Interviewer: The target is an LTXXQ motif family protein from Flavobacteriales.

Target sequence: MKTIHTLILTLFISASIFAQKYDREKIKALKIAHITEQLDLTETEAQKFWPIYNANEDAENELRESSTNRRKDKKPEELSESEAKSLLLAMEKMEKRKVELHSKMLNELFEILPAKKIIKLYQAERSFRQKIFDEYKKRHSKE

Starting binder: SKKITKKVAKVIKNYLVEEVEKFAKNLREDPNSGMSEEEIAEYTKSLMALVEEIYQELLKLAQ

In silico complex, binder last:
Amino acid sequence: MKTIHTLILTLFISASIFAQKYDREKIKALKIAHITEQLDLTETEAQKFWPIYNANEDAENELRESSTNRRKDKKPEELSESEAKSLLLAMEKMEKRKVELHSKMLNELFEILPAKKIIKLYQAERSFRQKIFDEYKKRHSKE
Amino acid sequence: SKKITKKVAKVIKNYLVEEVEKFAKNLREDPNSGMSEEEIAEYTKSLMALVEEIYQELLKLAQ
């Protein structure tokens, strides 16, 4: 039986940075397909929803990438007290910005979707992550 | 259950096509990619094939 779930089975982790970008685009397309399958969007809703949703995804990815690149791989014992405090404050600032981005998206979504349908969005996101995780485990735990 | 229309499936296909086109553009503009135009075209074609498969699966769900 061929389904969106079957297409998810084609995902791979590549060794090259370049092929990793390709893999991310595949995951993005499959996520959009999965969310579409789970939500009862009208044509008008779908046209308005995806620009809003993907703009938030892009902003969150940019935020995550900038944070990861800046603060890599110091052991706690290698930090001065002031460095540790700065790291903790930077982490708190990151979380505040995530909430701000999410709040912006949610406010925009309230204008185009019933709140019950937005709840389904979060359920669809959770189920997509679970399917990806299950597929990764299956491929890496089998001989 | 069947809760997708053909119109929604087409909206999703069109959106996914736009995302693949942005991916290809970003690769051409990335000085660190190391990809030839032929390699970019090959990956783009593969992603477009995936988009078509997704579209066909969404159509199966539509009335």

All structures and binding outcomes here are computed, not measured.

The first trial changes the binder's I to T at position 12 and I to V at position 54. What happens?

Designer: Predicted affinity falls. In the starting design, our reference, I12 on the first helix touches target T36 and W50, while I54 on the second meets target A29 and A33. The variant has no reliable pose, so neither change can be singled out.

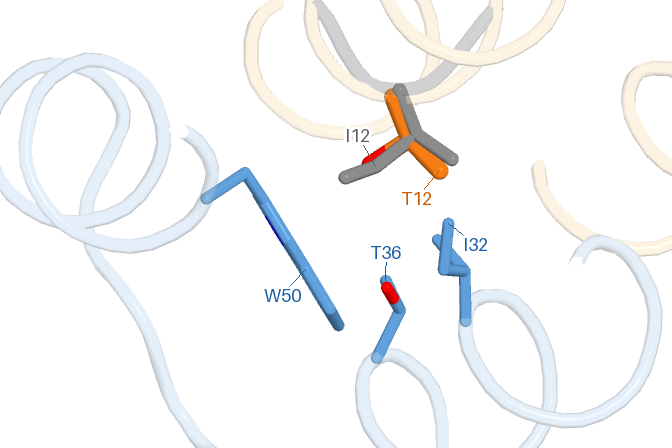
I to T at position 12, overlaid on the reference pose, with the old side chain gray, the new orange, and target I32, T36 and W50 blue. Throughout, dashed lines are the polar contacts of just the one model drawn; the text follows the consensus of the predictions, so the two can differ.

Interviewer: What about K to Q at position 3 with S to D at position 46?

Designer: Predicted binding is about the same, so the reference stays. Glutamine gives up a salt bridge to target D40, and aspartate rests against target Y22 where serine made a hydrogen bond. Neither original interaction appears essential.

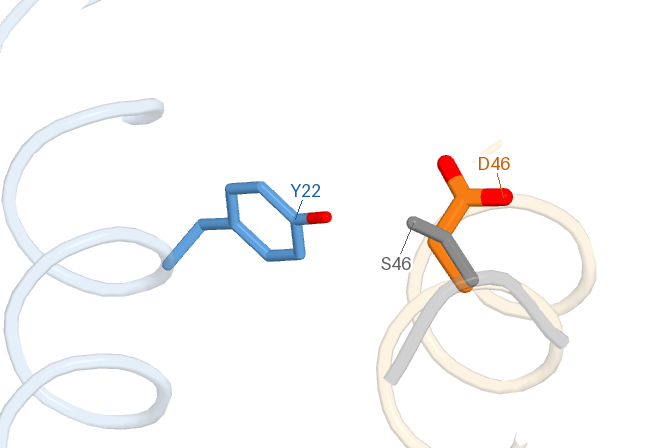
S to D at position 46, beside target Y22.

Interviewer: And K to R at position 3, L to K at 27 and Y to I at 43?

Designer: That combination is computed to be unfavorable. Binder L27 and Y43 both cover target F18, and Y43 also reaches target Y22. Disturbing this aromatic patch may be the cost, though the new contacts are uncertain.

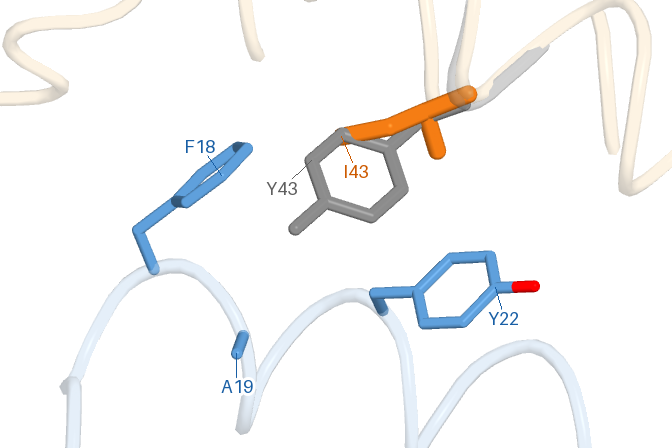
Y to I at position 43, overlaid near target F18 and Y22.

Interviewer: How do I to W at position 54 and E to T at 57 fare?

Designer: They are predicted to impair binding. Binder E57 has no steady target contact, so I suspect tryptophan is too bulky where I54 meets the target's alanines. No dependable pose confirms that.

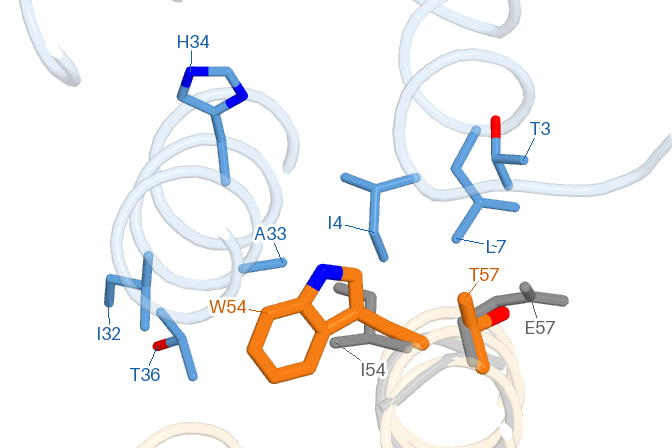
I to W at position 54 and E to T at 57, overlaid near target L7 and A33.

Interviewer: Take K to R at position 7 and L to G at 16.

Designer: Predicted affinity decreases, and the placement is uncertain. Arginine keeps the positive charge that lay beside target E43. Glycine removes the side chain that covered target A29 and I32 and tends to loosen helices, making it the likelier cause.

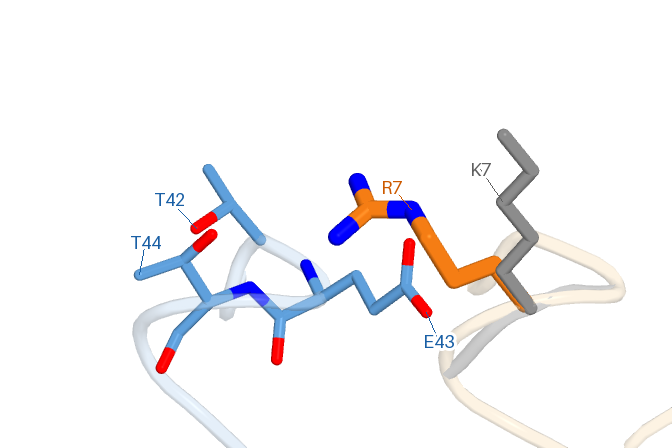
K to R at position 7, overlaid near target E43.

Interviewer: What does I to T at position 12 do alone?

Designer: It is predicted to bind worse. Threonine offers less hydrophobic surface to target T36 and W50, which may matter in this particular background, but its contacts cannot be assigned.

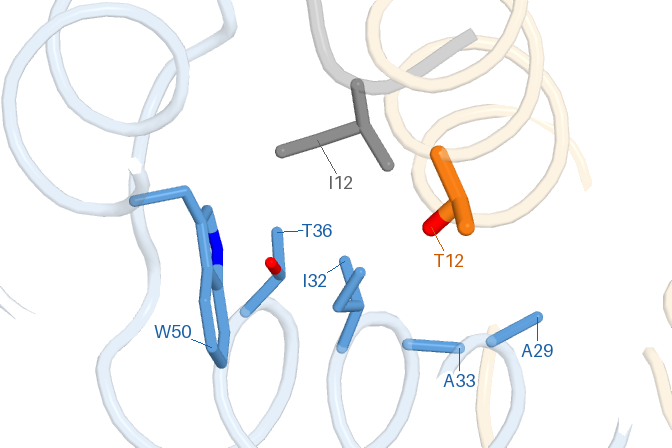
I to T at position 12, with target I32, T36 and W50.

Interviewer: And I to D at position 54?

Designer: This change is computed to be unfavorable. There is no trustworthy pose, but burying a charge against target A29 and A33 would plausibly be costly.

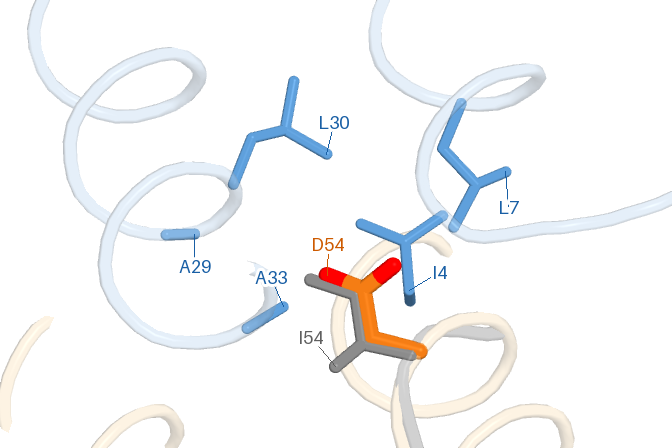
I to D at position 54, overlaid near target A29, L30 and A33.

Interviewer: What about M to W at position 35, in the loop?

Designer: Predicted affinity falls. The flexible methionine lies against target F18, and a large, rigid ring may fit less readily, although where it would sit is unresolved.

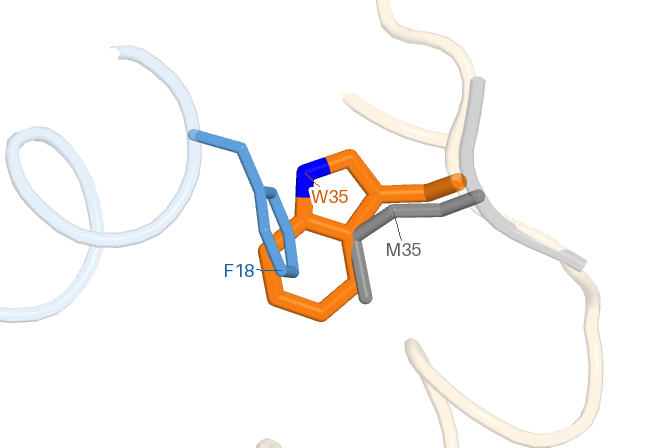
M to W at position 35, overlaid near target F18.

Interviewer: How about V to Q at position 11?

Designer: It is predicted to impair binding. Valine nestles against target E43, A46 and Q47. The variant cannot be placed reliably, but a longer, polar side chain may suit that spot less well.

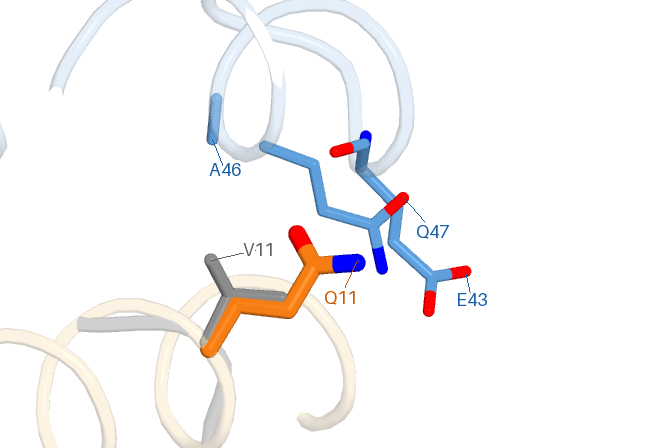
V to Q at position 11, overlaid near target E43, A46 and Q47.

Interviewer: Consider E to Q at position 19, I to T at 54 and E to S at 57.

Designer: Predicted affinity hardly moves, and the start remains the reference. Glutamine cannot keep E19's salt bridge to target K28, and threonine offers target A29 and A33 less hydrophobic surface. With the pose uncertain, contacts do not explain this tolerance.

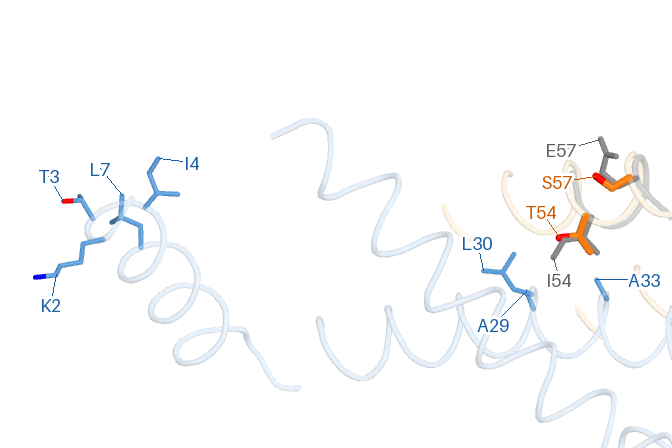
I to T at position 54 and E to S at 57, near target A29, L30 and A33.

Interviewer: What follows from Y to F at position 43, L to I at 47 and L to D at 50?

Designer: The variant is predicted to bind worse and has no clear pose. The original residues line target F18, Y22, E25 and K26. Aspartate might pair with that lysine, but loses leucine's nonpolar packing against it. Any of the three changes could contribute.

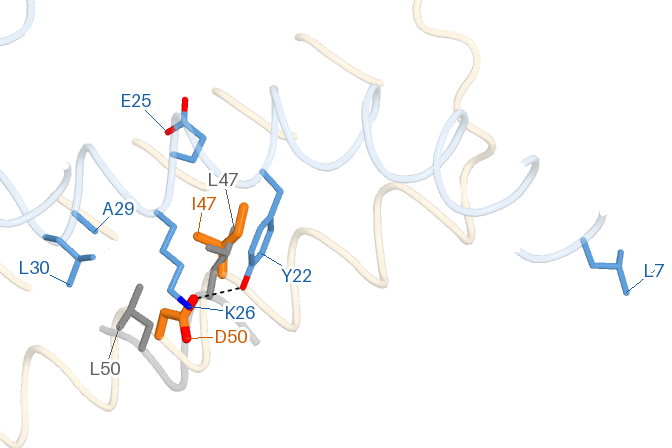
L to I at position 47 and L to D at 50, near target Y22, E25 and K26.

Interviewer: And I to E at position 4?

Designer: Predicted affinity rises sharply, making this the new reference. Isoleucine touched target T36, whereas glutamate lies against target T42 and hydrogen-bonds to the backbone of target E43. Exposed backbone amides at the start of a helix suit a carboxylate, which probably explains the gain. Binder I12 also picks up target I32.

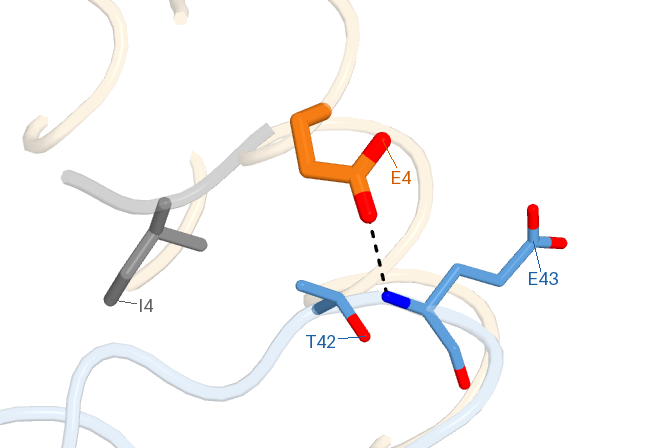
I to E at position 4, with the old binder overlaid on the new pose, near target T42 and E43.

Interviewer: What about F to A at position 23 with L to K at 61?

Designer: The pair is predicted to bind far better and becomes the reference. Alanine keeps phenylalanine's contact with target E25 but releases target K21, which now meets binder L27 and M35 and loses its salt bridge to binder D30. Lysine, like leucine, touches target E37, but brings a complementary charge. Either less crowding or better charge matching could be responsible.

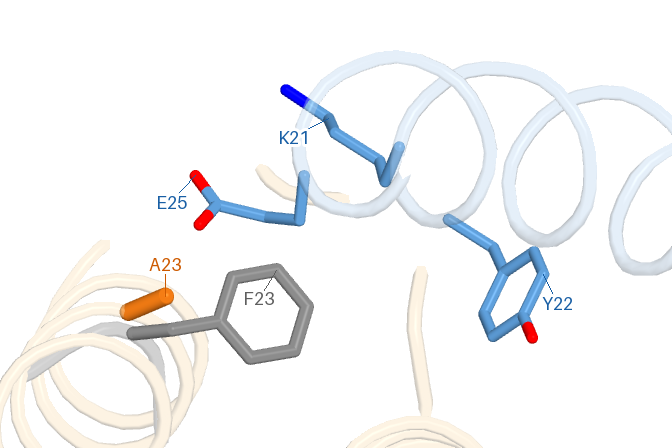
F to A at position 23, beside target K21, Y22 and E25.

Interviewer: How does E to Q at position 19 do alone?

Designer: It is computed to be roughly neutral and is not kept. A hydrogen bond replaces the salt bridge to target K28, and the bond to target N54 persists, so the charge seems dispensable.

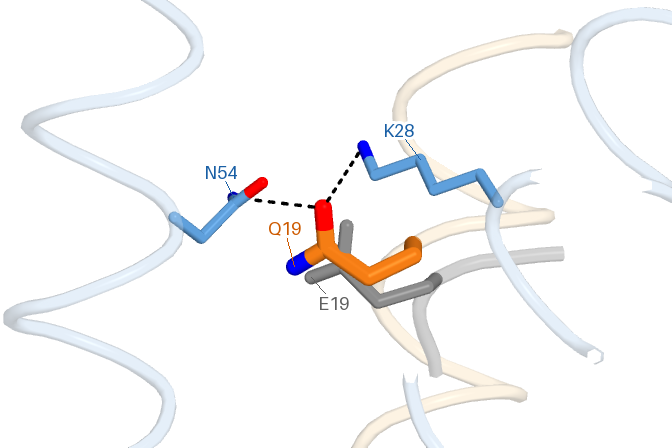
E to Q at position 19, with target K28 and N54.

Interviewer: Take M to Q at position 35 and Y to W at 43.

Designer: Predicted affinity decreases. Both positions still touch target F18 but lose target K21, with tryptophan reaching target E25 instead. Binder E42 also leaves target F18. The pair may fit this patch less snugly.

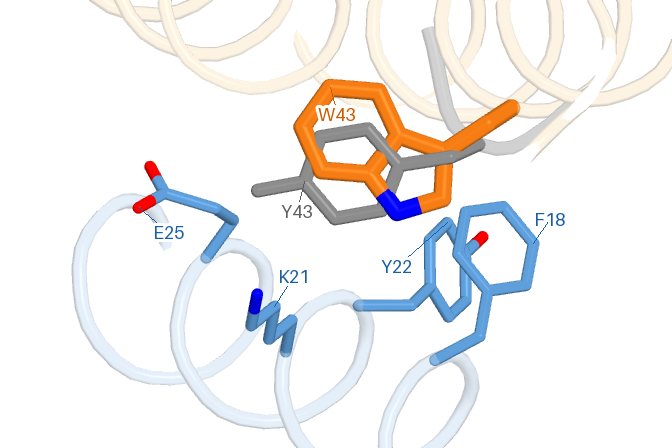
Y to W at position 43, among target F18, K21, Y22 and E25.

Interviewer: And L to V at position 16?

Designer: That is computed to be strongly unfavorable. Valine still touches target A29 and I32, though binder A23 loses target E25. The contacts hardly explain so large a drop, but valine's shorter reach and lower helix propensity may contribute.

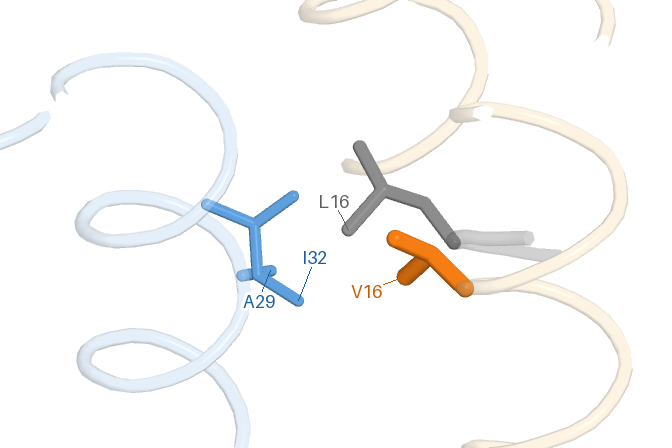
L to V at position 16, against target A29 and I32.

Interviewer: What of I to V at position 12 with G to N at 34?

Designer: Predicted binding is essentially unchanged, so the reference holds. Valine keeps target T36 and W50 but loses target I32, while binder I54 gains target A33 and L58 gains target T36, perhaps compensating. The loop glycine only grazed target I17, and asparagine makes no lasting contact.

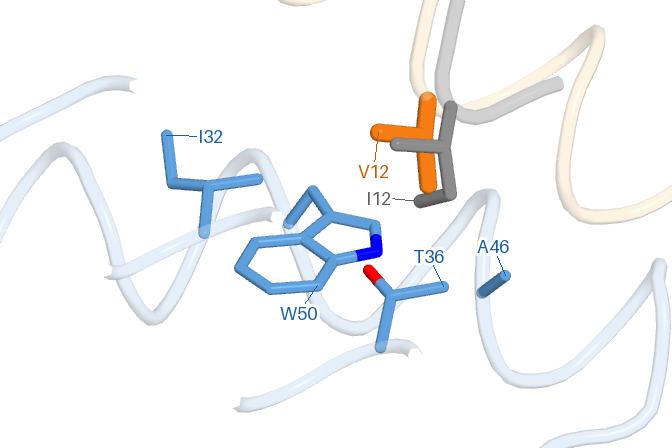
I to V at position 12, near target I32, T36 and W50.

Interviewer: How about I to T at position 12, E to Y at 19 and Y to L at 43?

Designer: Together they are predicted to improve binding, and all are carried forward. Threonine gives up target I32 and W50 but hydrogen-bonds to target T36. Tyrosine trades glutamate's polar links to target K28 and N54 for packing along target E25 and K28, with a hydrogen bond to E25. Leucine retains target F18 and Y22, and binder K22 gains a salt bridge to target D58. Threonine alone was unfavorable earlier, so context seems to matter, and no single change earns the credit.

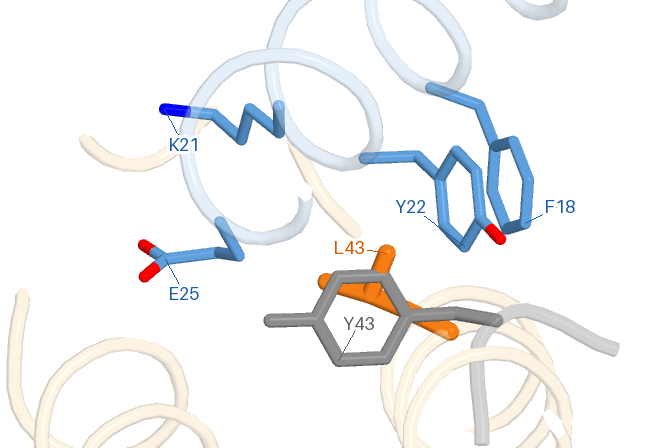
Y to L at position 43, among target F18, K21, Y22 and E25.

Interviewer: And L to M at position 47 with I to V at 54?

Designer: Predicted affinity falls steeply. Methionine keeps target Y22 and E25 and adds K26, while position 54 shifts from target A29 and L30 to A33. The binder's second helix also picks up target T3 and L7. Those additions apparently cannot make up for altered central packing.

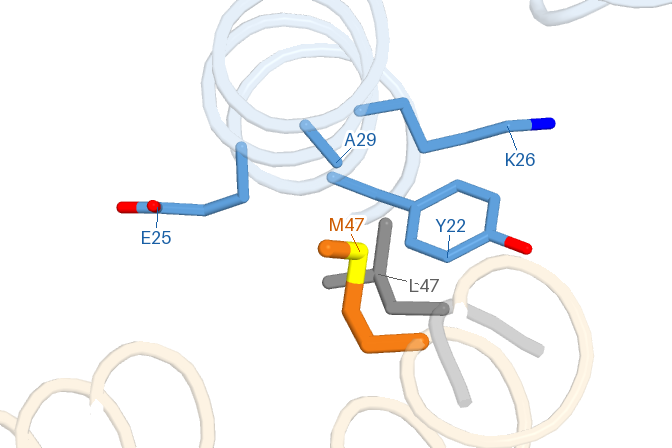
L to M at position 47, near target Y22, E25 and K26.

Interviewer: Which design comes out best overall?

Designer: The current reference, predicted to bind far better than the start. It carries E4, T12, Y19, A23, L43 and K61.

Final binder: SKKETKKVAKVTKNYLVEYVEKAAKNLREDPNSGMSEEEIAELTKSLMALVEEIYQELLKKAQ

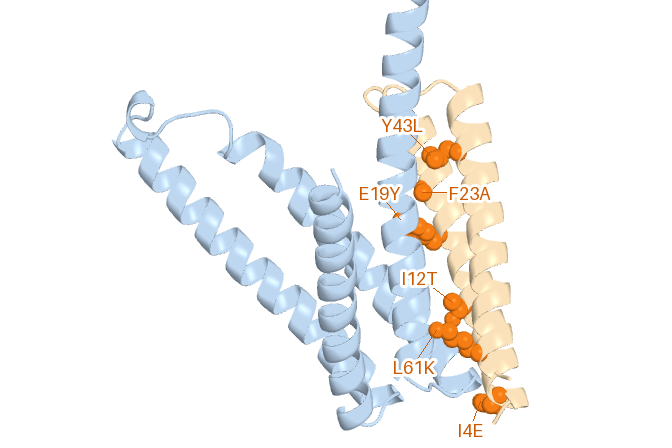
The final complex, with the target pale blue, the binder pale orange and side chains that differ from the start as orange spheres.

Interviewer: So what does this target want from a binder?

Designer: The predictions favor two helices with a nonpolar middle and polar contacts around it. The clearest preferences are glutamate at binder position 4, for the backbone of target E43, and leucine at 16, against target A29 and I32. Binder V11 and M35 also outperform their replacements, while Y15, never varied, covers target W50. On the second helix, aliphatic L43, L47, L50 and I54 follow the target from F18 to L30.

Small A23 with positive K61 is favored as a pair, and hydrogen-bonding T12 and Y19 with L43 as a set. The predictions argue against shortening position 16, placing glutamine at 11, aspartate at 54 or tryptophan at 35, and combining methionine at 47 with valine at 54.